The target was a DUF551 domain-containing protein.

Target sequence: MERNIDMGQTVEEAAHFFAESRSSGSALPAYYHGFIAGAEWQAKQSPWISVEERLPECNTEVVIYHEYRFYVGFMYYSMKSIWWRVNEDERTDMIVSEYDFWMPIPDLGE

Starting binder sequence: QSDAEVEEIISKSIDALNNGASADTLEFLIAMAEKILEKVENDDSPKTPEQKQDKENKIKTLKLLIKLLKRELAQ

Backbone model:
Amino acid sequence: MERNIDMGQTVEEAAHFFAESRSSGSALPAYYHGFIAGAEWQAKQSPWISVEERLPECNTEVVIYHEYRFYVGFMYYSMKSIWWRVNEDERTDMIVSEYDFWMPIPDLGE
Amino acid sequence: QSDAEVEEIISKSIDALNNGASADTLEFLIAMAEKILEKVENDDSPKTPEQKQDKENKIKTLKLLIKLLKRELAQ
């Protein structure tokens, strides 16, 4: 099923086409800039999940954003704290922070 | 305010978040977590850098759990 074929346009090309198809004269700049703003908003939508919104399943490998760096690892609970354990350094456990984000590991065939 | 209290509230809070809980249970867990957080924050027994870091880690974890429990209650 190919109902959602990617058009292959740059956002500026699509915005210009949209503005021309929807308007003429003095309204064209408003439609153009509205399309650009909408596309930029869509591109900024993140697959990242905040730890304040929902924790990942324990012992499940995820992509982690912690203190401006990216890791692959998992969450686990130990005694008195919630931790990230990351695979880059087997001794690196990091306390889970309210500012952290995570996302599931993407499937390679998608 | 023992480490056992911190461990217990973490376990119960995670169970409630993963499996769902009544509003009354969530309110109880929030109140208990806030009391335990206050006790940990006011505990001056940590002296070494390692002990102080352990205290800060507990505080961060408790604060995160309280936010998650409150978010769950608000749904």
């Amino acid at each position: 099923m190919e109902r959602n074929i990617d058009m292959g346009q740059t956002v500026e090309e699509a915005a210009h086409f949209f503005a021309e198809s929807r308007s003429s004269g003095s309204a064209l700049p408003a439609y153009y800039h509205g399309f650009i703003a909408g596309a930029e908003w869509q591109a900024k939508q993140s697959p990242w999940i905040s730890v304040e919104e929902r924790l990942p399943e324990c012992n499940t490998e995820v992509v982690i954003y912690h203190e401006y760096r990216f890791y692959v690892g998992f969450m686990y609970y130990s005694m008195k704290s919630i931790w990230w354990r990351v695979n880059e350094d087997e001794r690196t456990d990091m306390i889970v922070s309210e500012y952290d984000f995570w996302m599931p590991i993407p499937d390679l065939g998608e | 305010q023992s480490d056992a209290e911190v461990e217990e509230i973490i376990s119960k809070s995670i169970d409630a978040l993963n499996n769902g809980a009544s509003a009354d249970t969530l309110e109880f867990l929030i109140a208990m977590a806030e009391k335990i957080l206050e006790k940990v924050e006011n505990d001056d027994s940590p002296k070494t850098p390692e002990q102080k870091q352990d205290k800060e880690n507990k505080i961060k974890t408790l604060k995160l759990l309280i936010k998650l429990l409150k978010r769950e209650l608000a749904q």

All structures and changes in binding described here were predicted by computation, and none was checked by measurement.

The first round tested N57Y, which made the binder a poorer predicted partner for the target than the starting design. Asn57, in the binder's third helix, had rested against the target's Ile95, and with tyrosine there the complex could not be modelled reliably. The ring may have been too large for the site. The starting design remained the parent.

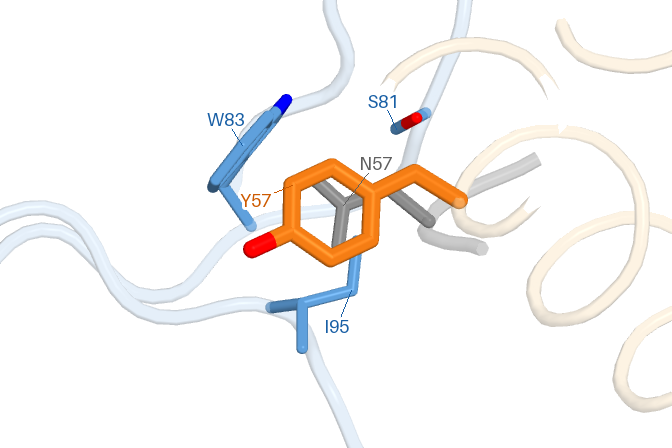
N57Y near the target's Ser81, Trp83 and Ile95, with the old side chain in gray, the new one in orange and target residues in blue. In every panel, a dashed line is a polar contact in that particular model; a bond that most other predictions lack is treated as absent in the text.

The outcome of R71K was a predicted gain in binding. Farther along helix 3, lysine lay against the target's Glu53 just as arginine had, keeping a positive charge beside an acidic loop. The new contacts appeared in helix 1, where the binder's Ile10 met the target's Ser81 and its Ser11 met Tyr77, so the gain may have come from a small adjustment of the whole binder. This variant became the parent.

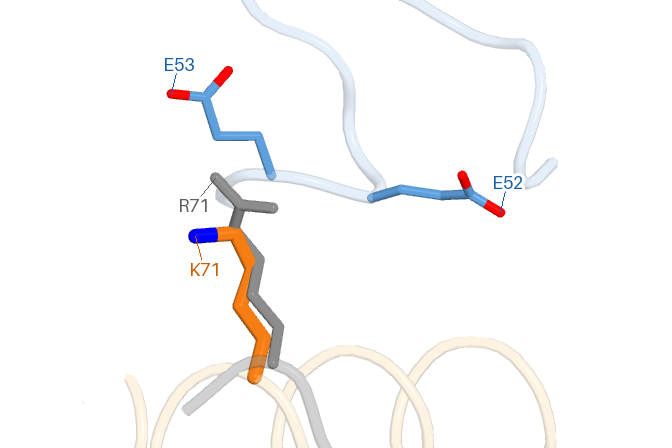
R71K beside the target's Glu52 and Glu53.

Placed in that parent, K60A appeared strongly unfavorable to binding in the model and was dropped. Lys60 of helix 3 had leaned on the target's Ile95, whereas alanine made no lasting contact. The hydrocarbon stem of a lysine can cover a hydrophobic neighbor, and a methyl group was probably too short to do so.

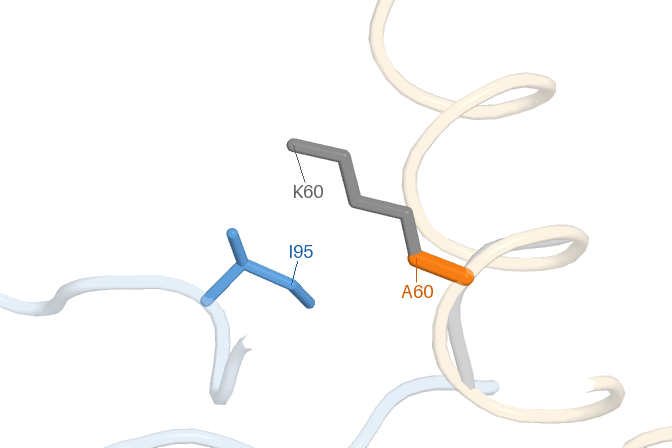
K60A with the target's Ile95.

Relative to the parent, K67N gave an equivalent predicted binder. Lys67 of helix 3 had formed salt bridges with the target's Glu52 and Glu98, while asparagine only grazed Glu52. Meanwhile the binder's Lys71 left Glu53 and hydrogen-bonded to the backbone of Glu52. Either that compensated or the exposed salt bridges were worth little. The parent kept Lys67.

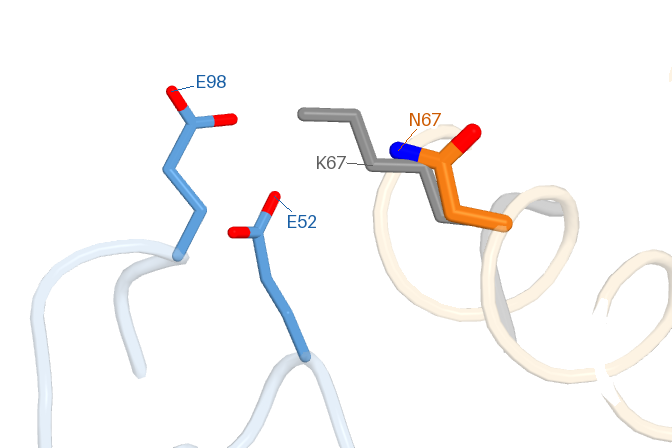
K67N with the target's Glu52 and Glu98.

D3W resulted in a large predicted loss of binding and was set aside. Asp3, near the start of helix 1, had lain against the target's Lys80 and formed a salt bridge with it. Tryptophan could not supply that charge pairing, and no trustworthy binding arrangement emerged.

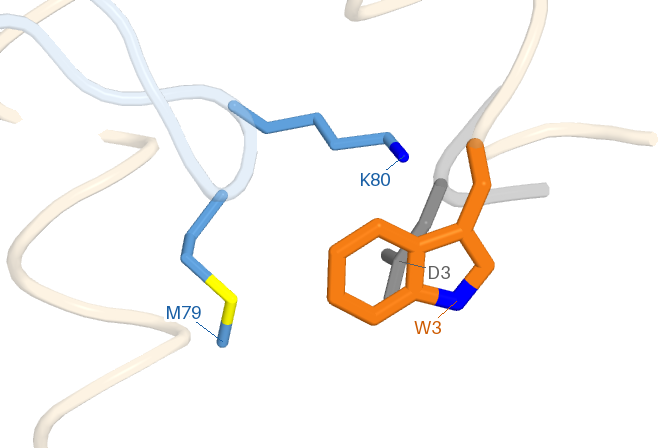
D3W near the target's Met79 and Lys80.

L68F also seemed highly unfavorable to predicted binding. Leu68 of helix 3 had nestled against the target's Glu52, Glu53 and Leu55, and with phenylalanine the binder's placement became uncertain. Since both side chains are hydrophobic, the likely problem was fitting a larger, rigid ring against this loop. Leucine stayed.

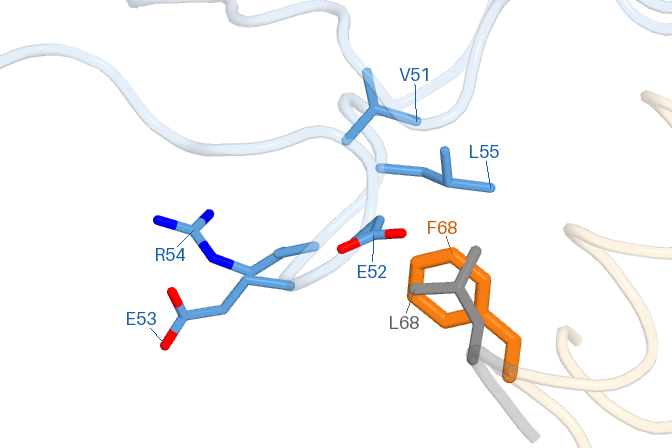
L68F against the target loop from Val51 to Leu55.

Compared with the parent, D3Y produced a much poorer predicted binder and was discarded. Like tryptophan, tyrosine removed the carboxylate that paired with the target's Lys80 and left the docking unresolved. The two results suggested a need for the acid, although both replacements also added considerable bulk.

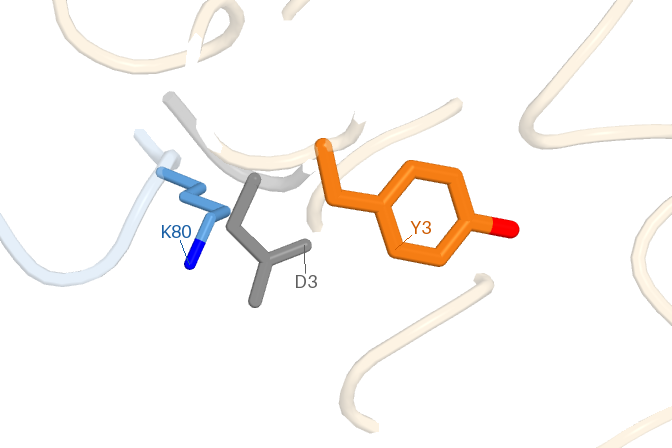
D3Y with the target's Lys80.

The outcome of K58W was no real change in predicted binding. Tryptophan lay against the target's Lys80 as the binder's Lys58 had, while Ile10 lost touch with the target's Ser81. This helix 3 position evidently had room for a ring, but exchanging the positive charge for one brought no net benefit. The parent was unchanged.

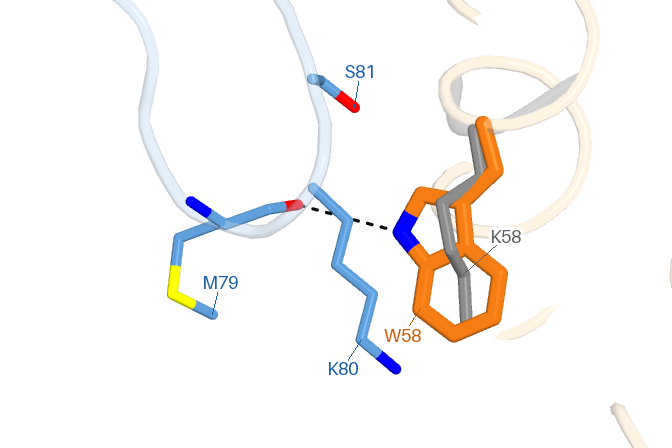
K58W near the target's Met79, Lys80 and Ser81.

The combination V6E/I10L/L64N/K67R appeared very unfavorable to predicted binding and was not kept. In helix 1, Val6 had touched the target's Lys80, and Ile10 had contacted Tyr77, Lys80, Ser81 and Ile82. In helix 3, Leu64 had covered the target's Val51, Glu52 and Glu98, and Lys67 had paired with both glutamates. The variant had no dependable bound model. Making positions 6 and 64 polar plausibly weakened packing from both helices, but no single substitution could be blamed.

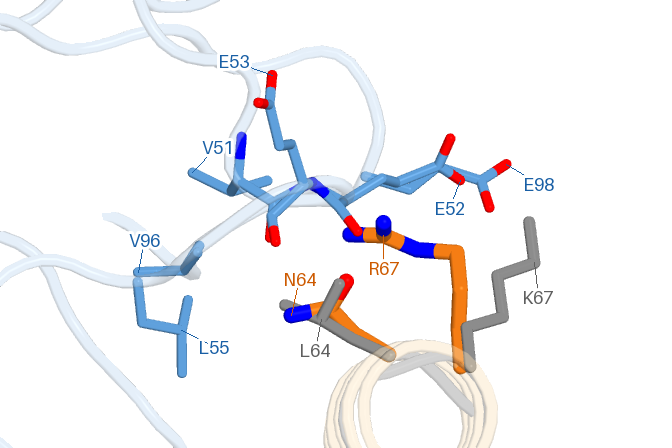
L64N/K67R, with the variant overlaid on the parent's pose, near the target's Val51, Glu52, Glu53, Leu55, Val96 and Glu98.

N57H made the binder a far poorer predicted partner than the parent and was dropped. Asparagine's contact with the target's Ile95 gave way to an ill-defined complex. Histidine is polar and can hydrogen-bond, so polarity alone apparently did not satisfy this position.

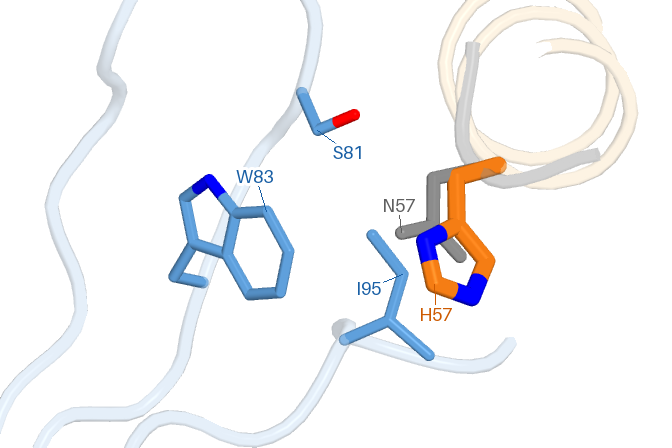
N57H near the target's Ser81, Trp83 and Ile95.

K58M brought a large predicted gain in binding. Methionine kept the contact with the target's Lys80, and its backbone now hydrogen-bonded to the target's Ser81, although the binder's Ile10 lost contact with that serine. Removing a positive charge beside Lys80 may have helped, but tryptophan had done so without benefit. I inferred that a neutral chain that was also slim and flexible let helix 3 settle more closely. This became the new parent.

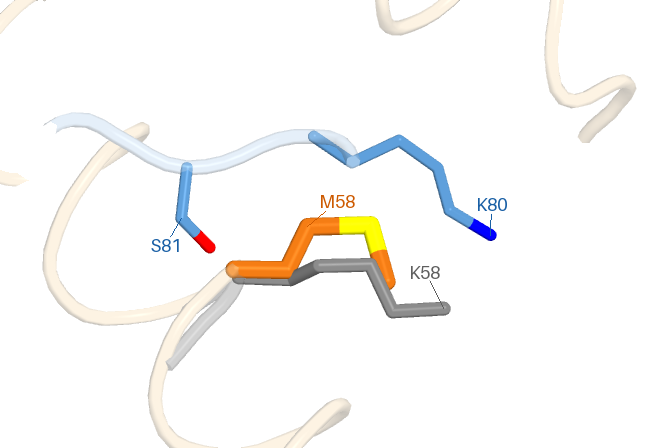
K58M with the target's Lys80 and Ser81.

In the new parent, N57M seemed strongly unfavorable to predicted binding and was not retained. Methionine might have been expected to suit the target's hydrophobic Ile95, which Asn57 had touched, yet no convincing complex formed. With rings and a flexible chain all faring worse, the site appeared to prefer something as compact as asparagine.

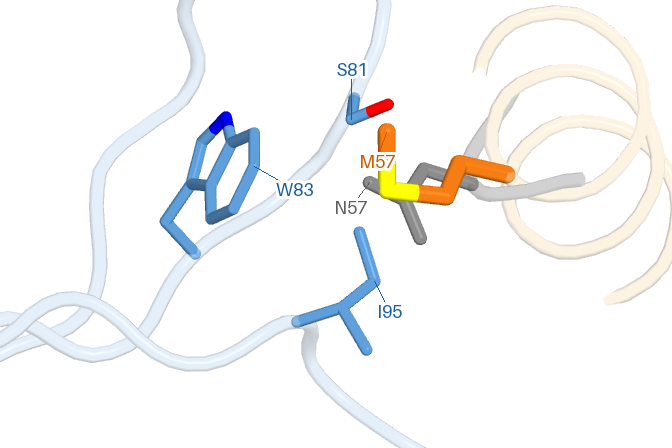
N57M near the target's Ser81, Trp83 and Ile95.

Relative to the parent, S11A/N18A/M32K/T61H gave a better predicted binder and was carried forward. Thr61 of helix 3 had contacted the target's Ser81 and Ile82 and hydrogen-bonded to the Ile82 backbone. Histidine kept all of this, reached Ile95 and added a hydrogen bond to the backbone of Val96. In helix 1, Ala11 stayed against the target's Tyr77 but gave up serine's hydrogen bond. Position 18 in that helix and position 32 in helix 2 had no persistent target contact before or after.

Elsewhere, the binder's Glu7 gained contact with the target's Met79, while Ile14 lost Cys58, Met58 lost its hydrogen bond to Ser81, and Lys67 lost its salt bridge to Glu98. The longer reach of His61 was an attractive explanation for the gain, but that substitution was never tested alone.

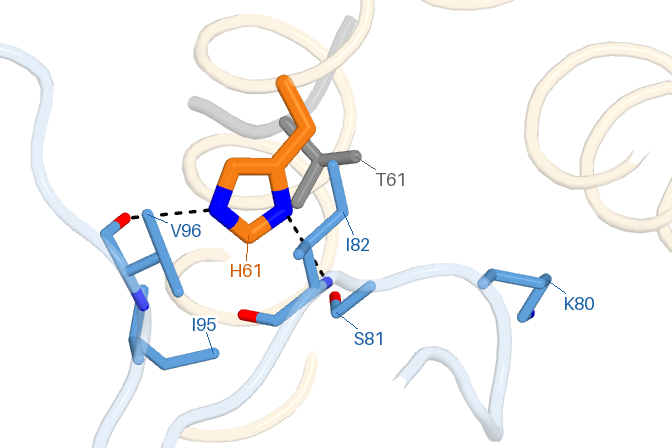
T61H among the target's Lys80, Ser81, Ile82, Ile95 and Val96.

K60E resulted in essentially no change in predicted binding and was not adopted. In this parent Lys60 only brushed the target's Glu98, and glutamate made no sustained contact. The contrast with K60A might mean that length mattered more than charge, or that position 60 mattered less once the binder's His61 covered the target's Ile95.

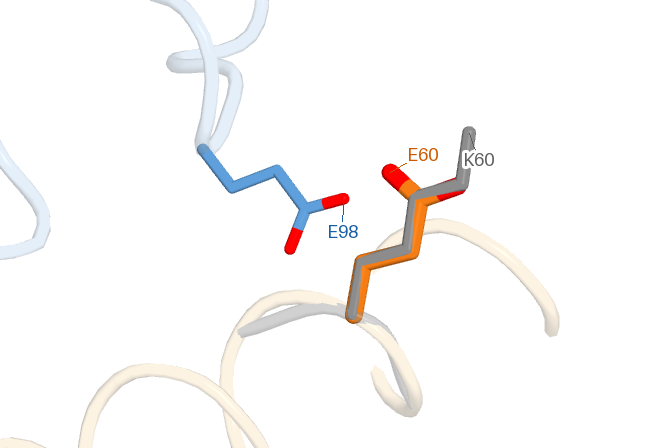
K60E with the target's Glu98.

V6I/A18H/F28Y/K71R appeared inconsequential for predicted binding, so the parent stood. Ile6 touched the target's Lys80 as valine had, and position 28 in helix 2 stayed out of the interface. His18 made new contacts with the target's Pro56 and Glu57 and hydrogen-bonded to the backbones of Leu55 and Pro56. Arg71 remained against Glu53 but lacked the salt bridge that Lys71 made in this parent. Since lysine had been preferred there earlier, a gain at position 18 and a loss at 71 may have cancelled.

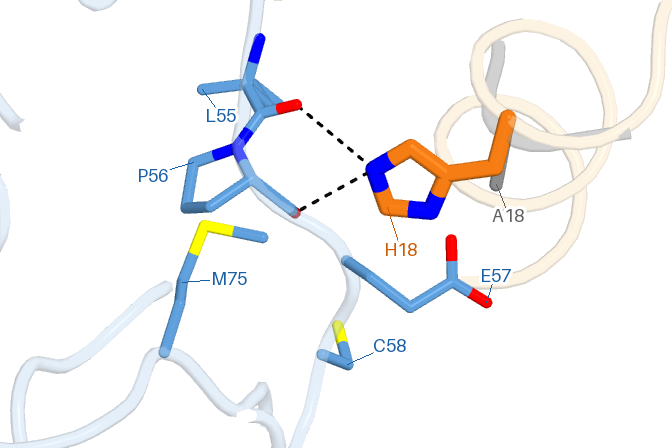
A18H near the target's Leu55, Pro56, Glu57, Cys58 and Met75.

Compared with the parent, N57L/L64K/K67N/L68K gave a much poorer predicted binder, with no credible docked structure, and was rejected. In helix 3 it replaced Asn57 beside the target's Ile95, removed the salt bridge from Lys67 to Glu52, and put lysines where Leu64 had covered Val51 and Glu52 and Leu68 had covered Glu52, Glu53 and Leu55. K67N alone had been tolerated in an earlier parent, so suspicion fell on the others. Positive charge near this acidic loop probably could not replace leucine packing.

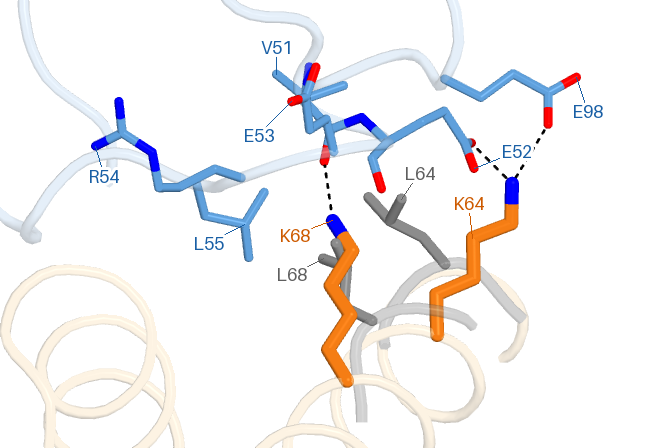
L64K/L68K near the target's Val51, Glu52, Glu53, Arg54, Leu55 and Glu98.

The best design overall was the parent from the thirteenth round, carrying S11A/N18A/M32K/K58M/T61H/R71K. It was predicted to bind far better than the starting design, and its interface was modelled with confidence.

Final binder sequence: QSDAEVEEIIAKSIDALANGASADTLEFLIAKAEKILEKVENDDSPKTPEQKQDKENMIKHLKLLIKLLKKELAQ

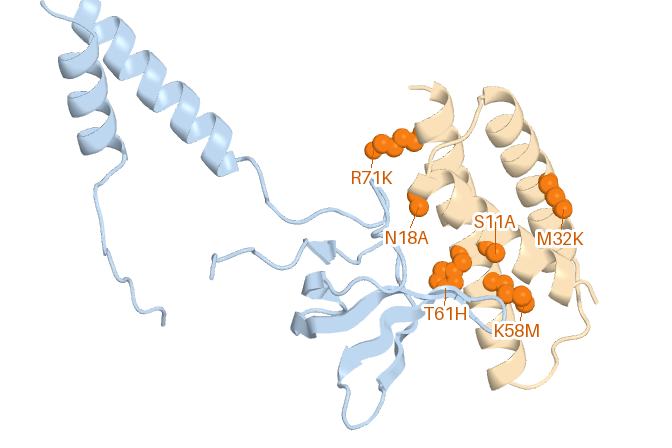
The final complex, with the target in pale blue, the binder in pale orange and side chains that differ from the start as orange spheres.

For this target, the predictions favored a binder that used helices 1 and 3 to surround the target's Lys80 and cover the neighboring strands. On the binder, that meant aspartate at 3 to pair with Lys80, a compact hydrophobic residue at 6, and methionine at 58 in preference to lysine or tryptophan. Glu7 hydrogen-bonded to the target backbone at Met79 and Lys80, while Ile10, Ala11, Ile14 and Leu65 together covered the target's Met75, Tyr77 and Ile82, though none of these was varied alone.

Along helix 3, the models favored a small asparagine at 57 beside the target's Ile95, and the best design had histidine at 61 to reach the backbones of Ile82 and Val96. The target's loop from Val51 to Leu55 was best met by leucines at 64 and 68 and lysine at 71, whereas the charges at 60 and 67 appeared negotiable. The predictions argued against aromatic residues at 3 and 68, larger side chains at 57 and alanine at 60 while that position covered Ile95. Less directly, they also discouraged polar replacements for the two leucines.